At the centre of this binding site is an isoleucine that lies exposed on the surface of a helix, a greasy side chain with arginines and a glutamate for near neighbors. A binder has to cover it with something equally greasy while also answering the charges around it.

The target is a DUF669 domain-containing protein from Pleomorphomonas, and the binder is a small helical protein of 73 residues. The structures and the verdicts on them are all computed; nobody has measured binding here.

Target sequence: MARPDRSPPADMPPGLLPKGDYQAEVVESAVVPTAAGGDEMLKLIFEVTAGAFRRRRVVERLNIVNANAIAQRIAQERLGRLCAAAGLAGIADSRELHGIAVTIRVDIRPGSGDYGDQTVIKDYRPPAARPLPPPRQAAGRRPWDP

Starting binder sequence: RRRYFERLSPEEFREMRREMRELARRYLGVSAREFTRYFNEFFAEIRRRDYDGDYDEMVYAFLQFVERELRAQ

Predicted starting complex, target first:
Amino acid sequence: MARPDRSPPADMPPGLLPKGDYQAEVVESAVVPTAAGGDEMLKLIFEVTAGAFRRRRVVERLNIVNANAIAQRIAQERLGRLCAAAGLAGIADSRELHGIAVTIRVDIRPGSGDYGDQTVIKDYRPPAARPLPPPRQAAGRRPWDP
Amino acid sequence: RRRYFERLSPEEFREMRREMRELARRYLGVSAREFTRYFNEFFAEIRRRDYDGDYDEMVYAFLQFVERELRAQ
Repeated sequence: MARPDRSPPADMPPGLLPKGDYQAEVVESAVVPTAAGGDEMLKLIFEVTAGAFRRRRVVERLNIVNANAIAQRIAQERLGRLCAAAGLAGIADSRELHGIAVTIRVDIRPGSGDYGDQTVIKDYRPPAARPLPPPRQAAGRRPWDP
Repeated sequence: RRRYFERLSPEEFREMRREMRELARRYLGVSAREFTRYFNEFFAEIRRRDYDGDYDEMVYAFLQFVERELRAQ
């Protein structure tokens, strides 16, 4: 039987992100209570900033306060890795993460029953360097090009 | 009525097992050999009981089970 507090995620992004690494930024965040009193979840919405999947969104949920101590420890470590990827020693407010480029490594977790497949974030890394144009084109500009 | 873990495809189940193994190694120091024993014991226990949880709840319940077993030694 399903738990009474299970419901479909209402804020799930419509598209999936194929397995891989993506440049992304946190664009929204909130600390939300879980249905069981006392637990709290940090919800982060990432938006992909470059490449074919630009503007796709991925939700991360971190159990920052949780009665299961192992779940809480894992969430705190993942938050630490996100902060390190963003060049921060830590945060006091989740809004400190907003707009800072990071690389997210994602995979797809197969869905079951009432939920479809989900994009999940597996790791955080610093942002990739921006590609440069090939150098041999620099001198041969067209007359109308500034 | 089938429980969440009974509805997983083979691919979903393998991914959950892989995640359980990695987390048990990283956070509890459990070797691959020990993992197999704890995994089999955990699933034997939840099949016997009327437990049902989603993917994340199952992973965290497994880790809690292993931690409890380690303390009992």

The isoleucine is target Ile70. With target Ala71 and Ile74 it forms a nonpolar patch, which the starting binder covers with Leu23, Tyr27 and Leu28 from helix 1 and with Tyr60 and Leu63 from helix 3. Charged pairs surround it: binder Arg26 with target Glu77, binder Glu15 with target Lys122, and binder Asp56 with target Arg109. At the far end, binder Tyr4 and Glu12 meet a target loop running from Pro110 to Tyr115. Each round below is compared with the best design so far, called the reference.

## Round 1: Glu19 to Asp and Leu63 to Ile

Two substitutions are made together. Glu19, on helix 1, only grazes target Lys122. Leu63, on helix 3, rests against target Ile70.

The pair is predicted to diminish binding severely, and the reference stands. The model no longer settles on a trustworthy placement, so no new contacts can be read. Asp is shorter than Glu, and Ile is shaped differently from Leu; either could matter, and the round cannot separate them.

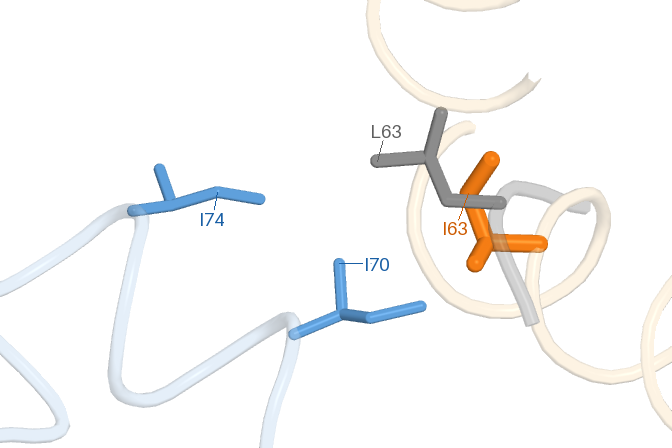
Close-up of Leu63 to Ile beside target Ile70 and Ile74, with the old side chain in gray, the new one in orange and the target's residues in blue. Dashes in these pictures mark polar contacts in a single prediction; the description keeps to bonds found in a majority of the models.

## Round 2: Arg1 to Gln

Arg1 begins the binder's leading loop and has no lasting contact with the target. The substitution swaps a positive charge for a neutral polar group.

The calculation neither favors nor disfavors it, and the reference is kept. Gln1 has no lasting contact either, which probably explains why the change matters so little.

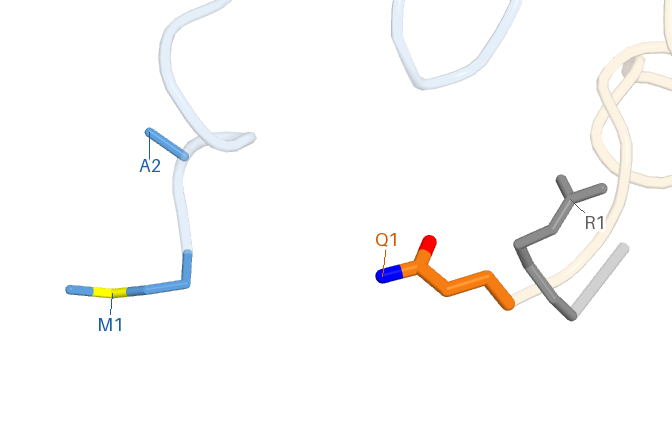
Close-up of Arg1 to Gln, with target Met1 and Ala2.

## Round 3: Glu15 to Arg and Asp56 to Glu

Glu15, on helix 1, forms a salt bridge with target Lys122, though target Asp107 is a like charge nearby. Asp56, on helix 3, forms a salt bridge with target Arg109. The first substitution reverses a charge; the second keeps the charge on a longer side chain.

Together they are expected to hurt badly, and the design is set aside. No reliable placement emerges. Arg15 would put a positive charge where Lys122 had a negative partner, a likely but unproven contributor, since Glu56 changed in the same round.

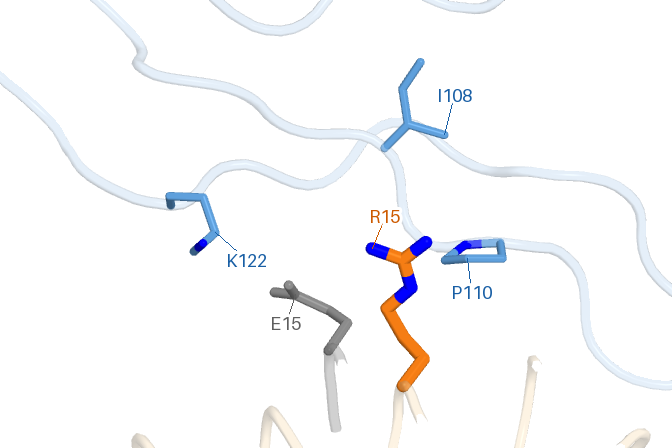
Close-up of Glu15 to Arg, with target Ile108, Pro110 and Lys122.

## Round 4: Tyr60 to Asn and Gln64 to Asn

Both residues are on helix 3. Tyr60 lies over target Ala71 and Ile74, and its backbone hydrogen-bonds to target Asn68. Gln64 rests against the same Asn68. Each becomes the smaller, polar Asn.

The calculation disfavors the double substitution, so the reference does not change. The model again gives no dependable placement. Lost reach at one or both positions is a reasonable inference, but which one matters is left open.

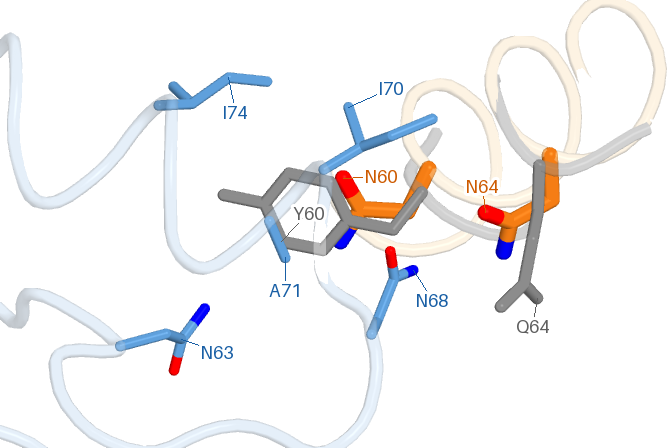
Close-up of Tyr60 to Asn and Gln64 to Asn, with target Asn63, Asn68, Ile70, Ala71 and Ile74.

## Round 5: Glu57 to Asn

Glu57 is on helix 3 and has no lasting contact with the target. Asn is neutral and slightly shorter.

This single substitution is predicted to boost binding, and the design carrying Asn57 becomes the reference. Asn57 makes no lasting contact of its own. The one listed gain is elsewhere, where binder Tyr4 now meets target Tyr115. The contacts at position 57 therefore do not explain the improvement.

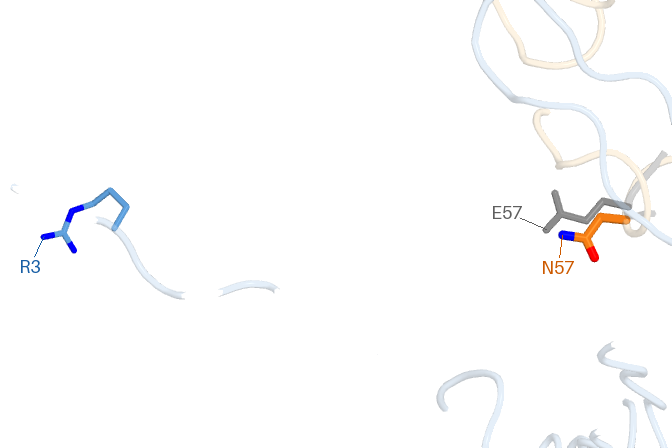
Close-up of Glu57 to Asn, with target Arg3.

## Round 6: Tyr55 to Trp and Gln64 to Glu

Tyr55, on helix 3, lies against target Arg109, and Gln64 touches target Asn68. One substitution enlarges an aromatic side chain; the other adds a negative charge.

No clear change in binding is predicted, and the reference remains. The binder shifts on the target. Trp55 covers Arg109 and also Pro110, while Glu64 leaves Asn68 for target Met1. Tyr4 gains a hydrogen bond to the backbone of Pro110 and touches Gly111, and Leu8 reaches Pro110. In exchange, Tyr4 loses Tyr115, Arg7 loses its salt bridge with target Asp114, and Glu11 loses Pro110. These gains and losses may roughly cancel.

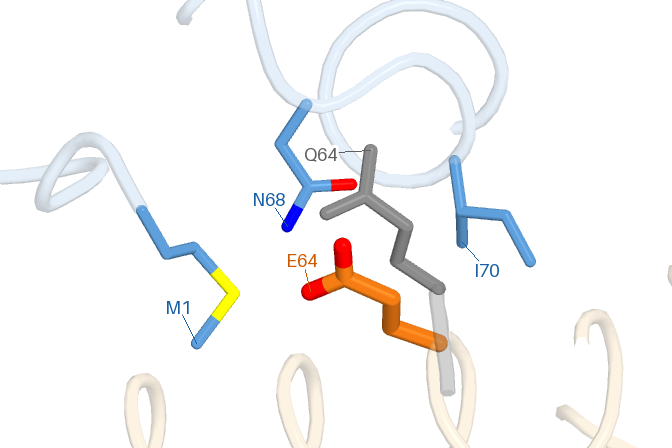
Close-up of Gln64 to Glu, with target Met1, Asn68 and Ile70.

## Round 7: Gln64 to Gly

Gln64 is tested alone, starting from its contact with target Asn68. Gly removes the side chain entirely.

The substitution is predicted to destabilize the complex, and Gln64 stays. Gly64 loses Asn68 and has only a faint touch on target Ile70. The missing side chain is the likely reason.

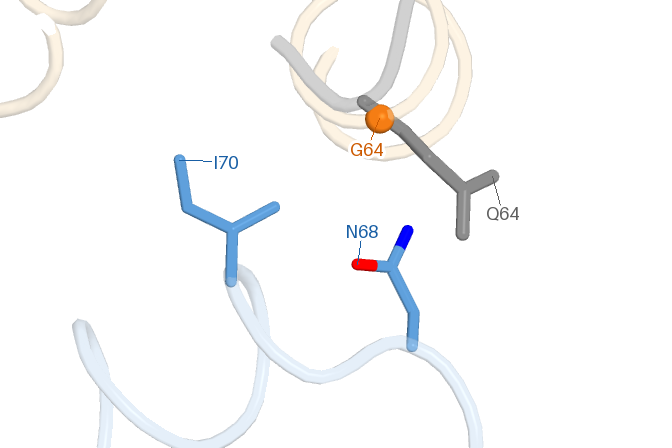
Close-up of Gln64 to Gly, with target Asn68 and Ile70.

## Round 8: Arg7 to Gln

In the reference, Arg7 of the leading loop forms a salt bridge with target Asp114 and a hydrogen bond with target Tyr115. Gln is polar but uncharged.

The predicted effect on binding is negligible, so the design is not carried forward. Gln7 holds no lasting contact, yet nothing measurable is lost in the prediction. Apparently the salt bridge contributes little here.

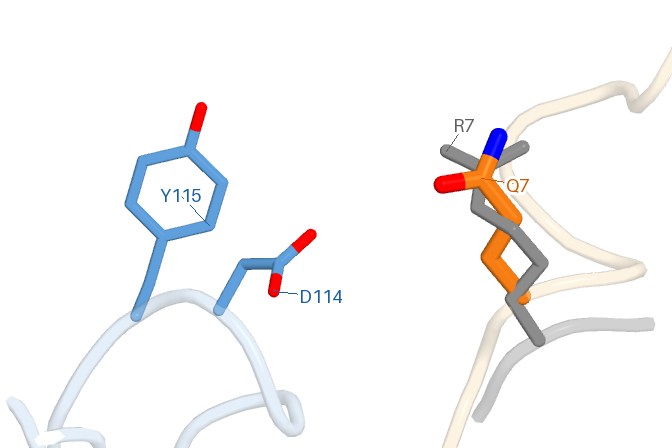
Close-up of Arg7 to Gln, with target Asp114 and Tyr115.

## Round 9: Tyr4 to Phe and Gln64 to Asp

Tyr4, in the leading loop, lies against target Tyr115; Gln64 again touches target Asn68. Phe keeps the aromatic ring but drops the hydroxyl, and Asp is shorter than Gln and negatively charged.

The pair is expected to hurt a great deal, and the reference holds. Phe4 has no lasting contact, and Asp64 only skims Asn68 and Ile70. The backbone hydrogen bond from binder residue 60 to Asn68 also disappears. Asp's shorter reach may contribute, but the two substitutions cannot be told apart.

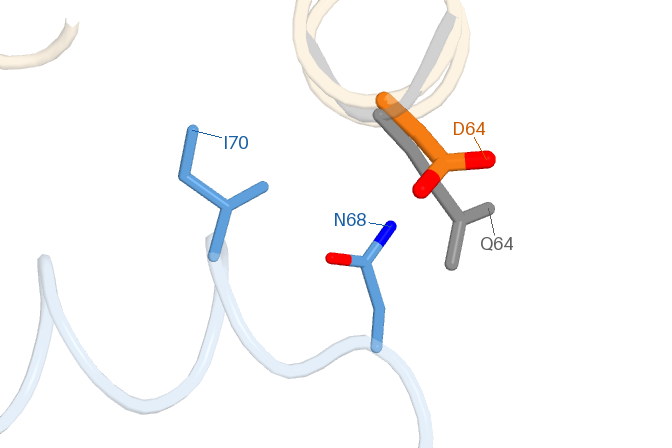
Close-up of Gln64 to Asp, with target Asn68 and Ile70.

## Round 10: Glu11 to Tyr and Glu19 to Lys

Both residues are on helix 1. Glu11 rests on target Pro110, while Glu19 lies loosely near target Arg109 and Lys122. The substitutions bring in a bulky aromatic and a reversed charge.

The calculation strongly disfavors this combination, and neither substitution is kept. Tyr11 and Lys19 both lack lasting contacts. Arg7 loses its salt bridge with Asp114, Glu12 its hydrogen bond to the backbone of Ser112, and Glu15 its contact with Pro110. A positive Lys19 near two positive target residues is a plausible problem, though Tyr11 may share the blame.

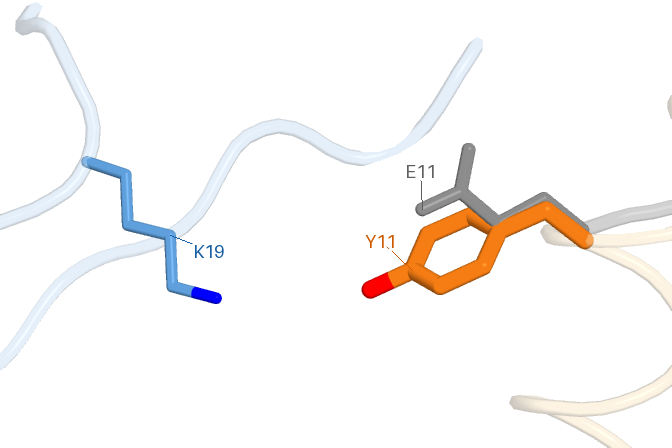
Close-up of Glu11 to Tyr, with target Lys19 and the old binder laid onto the new pose.

## Round 11: Glu11 to Met and Glu12 to Met

Glu11 still rests on target Pro110, and its helix 1 neighbor Glu12 hydrogen-bonds to the backbone of target Ser112. Met replaces both charges with flexible, greasy side chains.

Predicted binding is essentially level, so the reference stays in place. Met11 keeps Pro110, and Met12 spreads over Arg109, Pro110, Gly111 and Ser112. The broader nonpolar contact may offset the lost hydrogen bond.

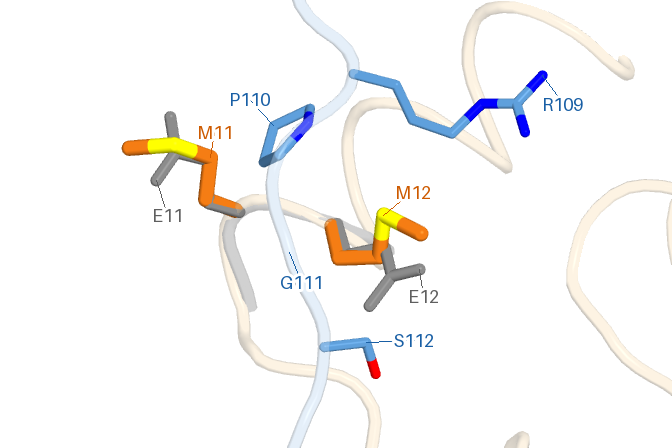
Close-up of Glu11 to Met and Glu12 to Met, with target Arg109, Pro110, Gly111 and Ser112.

## Round 12: Glu12 to Gly and Tyr60 to Asn

Glu12 begins with its hydrogen bond to the backbone of target Ser112. Tyr60 covers target Ala71 and Ile74 and has a backbone hydrogen bond to target Asn68. Both substitutions make the side chain smaller.

The pair is predicted to stabilize the complex, and both changes enter the reference. Gly12 leaves just a light touch on Pro110. Asn60 keeps the backbone hydrogen bond and Ala71 but gives up Ile74. Fewer contacts do not explain a gain, and the credit cannot be assigned to either substitution.

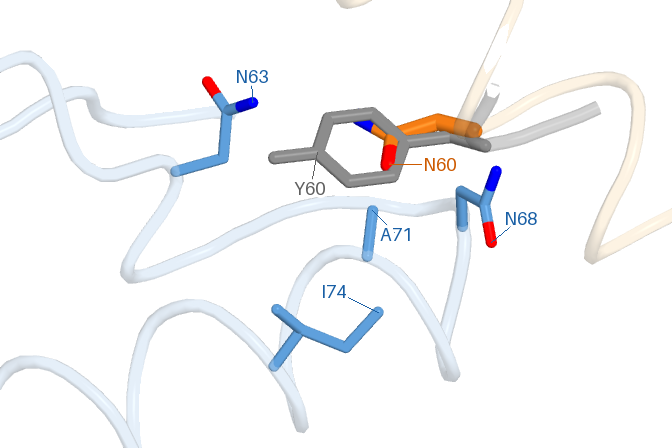
Close-up of Tyr60 to Asn, with target Asn63, Asn68, Ala71 and Ile74.

## Round 13: Glu15 to Val

Glu15 holds its salt bridge with target Lys122. Val is smaller and nonpolar.

This substitution is expected neither to help nor to hurt, and Glu15 remains. Val15 rests against target Pro110 instead. One nonpolar contact may stand in for the lost charge pair.

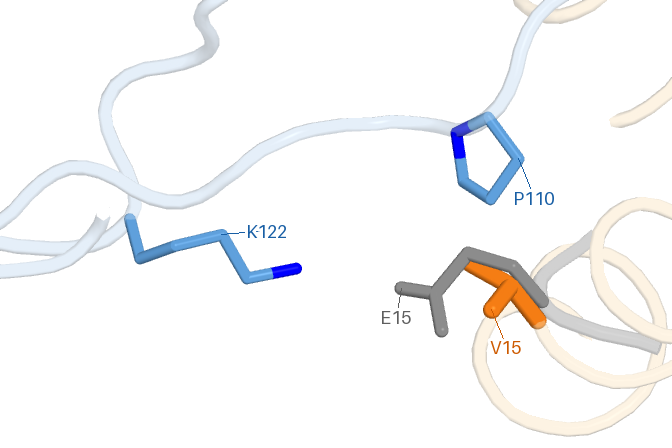
Close-up of Glu15 to Val, with target Pro110 and Lys122.

## Round 14: Arg7 to Gln and Tyr55 to Trp

Arg7 forms a salt bridge with target Asp114 and a backbone-to-backbone hydrogen bond with target Gly113. Tyr55 lies against target Arg109. Both substitutions have appeared before, but not together.

The calculation favors the combination, which becomes the reference. Gln7 now rests on Gly113, and Trp55 covers both Arg109 and Pro110, although Glu15 loses its salt bridge with Lys122. Trp's larger aromatic surface is a likely contributor, but this round does not isolate it.

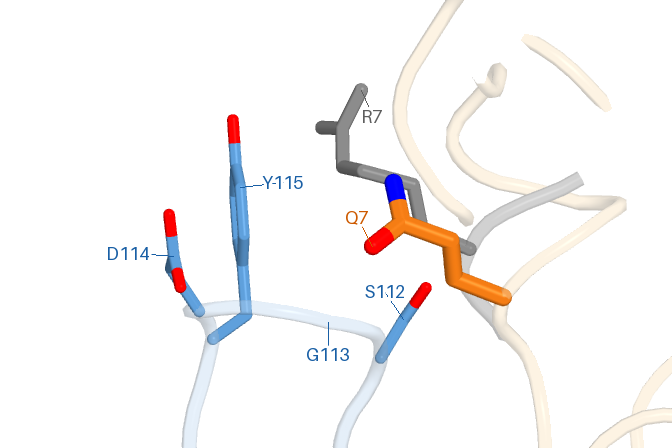
Close-up of Arg7 to Gln, with target Ser112, Gly113, Asp114 and Tyr115.

## Round 15: Leu63 to Pro

Leu63, on helix 3, covers target Ile70. Pro is also nonpolar, but its ring makes it a poor fit within a helix.

The substitution is predicted to diminish binding, and Leu63 is retained. Pro63 still touches Ile70, Leu23 gains Ile74, and Glu67 gains Ile70, while Glu15 comes near the like charge of target Asp107. The contacts do not account for the loss; strain in the binder's own helix is one possible cause.

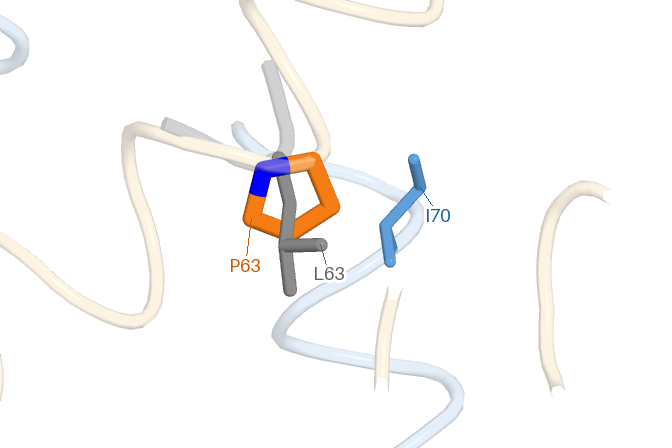
Close-up of Leu63 to Pro, with target Ile70 and the old binder laid onto the new pose.

## Round 16: Leu8 to Met and Asn60 to Asp

Leu8, in the leading loop, rests on target Ser112. Asn60 has its backbone hydrogen bond to target Asn68 and touches target Ala71. Met stays nonpolar, while Asp adds a negative charge.

Predicted binding barely moves, and the reference is unchanged. Met8 exchanges its side-chain contact for a backbone hydrogen bond to Ser112, and Asp60 keeps both of Asn60's contacts. That continuity fits the flat result.

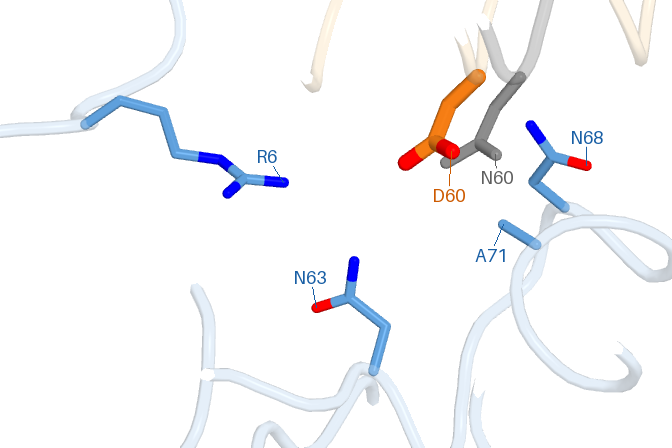
Close-up of Asn60 to Asp, with target Arg6, Asn63, Asn68 and Ala71.

## Round 17: Leu8 to Met

The same Leu8 substitution is now made alone, beginning from the contact with target Ser112.

It has no appreciable predicted effect, and Leu8 stays. Met8 again forms a backbone hydrogen bond to Ser112. Two nonpolar side chains of similar size seem interchangeable here.

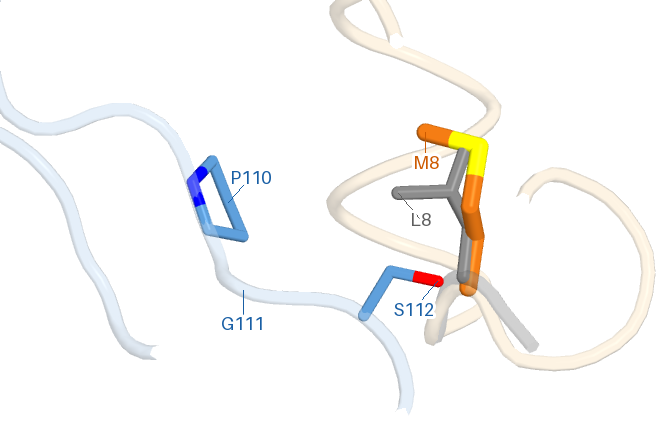
Close-up of Leu8 to Met, with target Pro110, Gly111 and Ser112.

## Round 18: Asp54 to Lys and Phe65 to Trp

Asp54, in the loop before helix 3, and Phe65, on that helix, both lack lasting target contacts. One substitution reverses a charge; the other enlarges an aromatic side chain.

The calculation shows no real preference, and the reference continues. Lys54 comes to rest on target Tyr115, but Trp65 remains without a lasting contact. The added touch does not translate into a predicted gain.

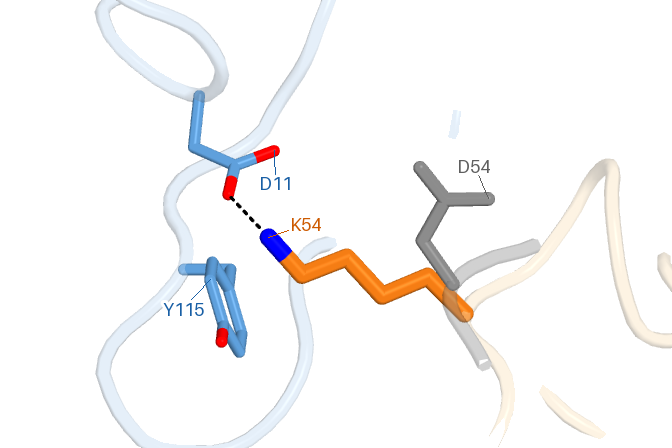
Close-up of Asp54 to Lys, with target Asp11 and Tyr115.

## Round 19: Tyr27 to Glu

Tyr27, on helix 1, touches target Arg73, Ile74 and Glu77. It also hydrogen-bonds to Glu77, and its backbone hydrogen-bonds to Arg73. Glu replaces the aromatic ring with a negative charge.

The substitution is expected to hurt, and Tyr27 is kept. Glu27 preserves the backbone hydrogen bond and the contact with Ile74, and it adds a salt bridge with Arg73. It also sits near Glu77, a like charge. That repulsion, with the loss of the ring, probably outweighs the new salt bridge.

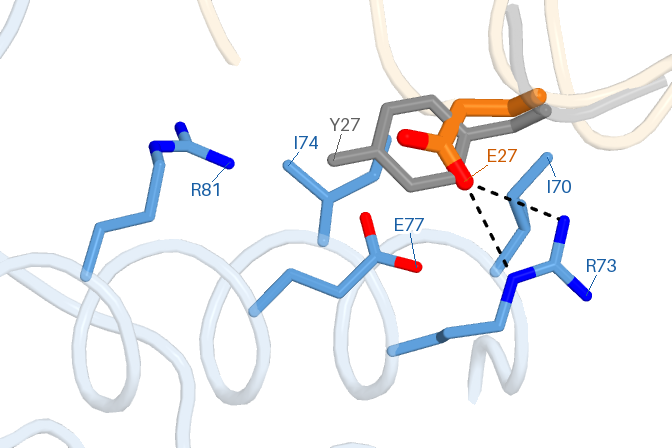
Close-up of Tyr27 to Glu, with target Ile70, Arg73, Ile74, Glu77 and Arg81.

## The best design and what the target wants

The best design is the reference from round 14. It carries Gln7, Gly12, Trp55, Asn57 and Asn60, and is predicted to bind far better than the starting binder.

Best binder sequence: RRRYFEQLSPEGFREMRREMRELARRYLGVSAREFTRYFNEFFAEIRRRDYDGDWDNMVNAFLQFVERELRAQ

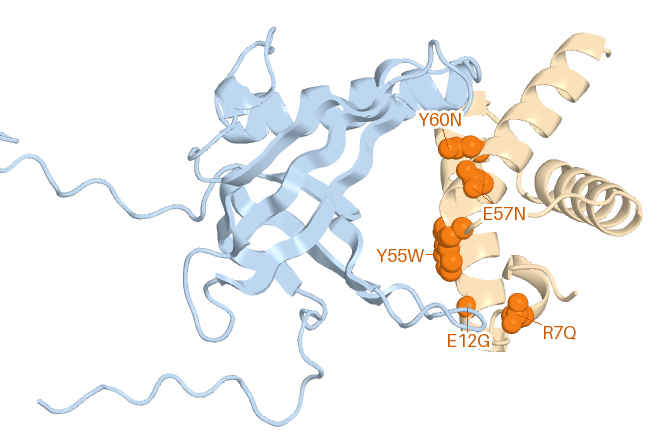
The whole complex, with the target in pale blue, the binder in pale orange and the side chains that differ from the start as orange spheres.

The predictions favor a nonpolar core over target Ile70 and Ile74. Leu63 belongs to it: Pro is disfavored there alone, and Ile fails alongside Asp19. Leu28 also covers Ile70, but was never varied. Tyr27 suits the mixed surface of Arg73, Ile74 and Glu77, where a negative side chain is best avoided.

At position 64, Gln is the safest choice. Gly is worse alone, Asn and Asp appear only in losing pairs, and Glu is merely level alongside Trp55. Position 60 need not be large, since Asn and Asp both keep the backbone hydrogen bond to Asn68, though Asn60 does well only in the company of Gly12.

Near Arg109 and Pro110, a broad aromatic at position 55 looks promising, although Trp was never tried alone. Asp56 pairs with Arg109 and is worth keeping; its one replacement, Glu, failed beside Arg15. Arg26 pairs with Glu77 and was not tested. Around Lys122, it seems prudent to avoid positive charge at positions 15 and 19, though both warnings come from paired substitutions. Neutral Val15 is tolerated.

The loop from Pro110 to Tyr115 is more forgiving. Met matches Leu at position 8, and Gln replaces Arg7 without predicted cost. Tyr4 is best left alone, since Phe was tried only in a losing pair. Finally, Asn57 improves the prediction without touching the target, a reminder that contacts alone do not account for every gain.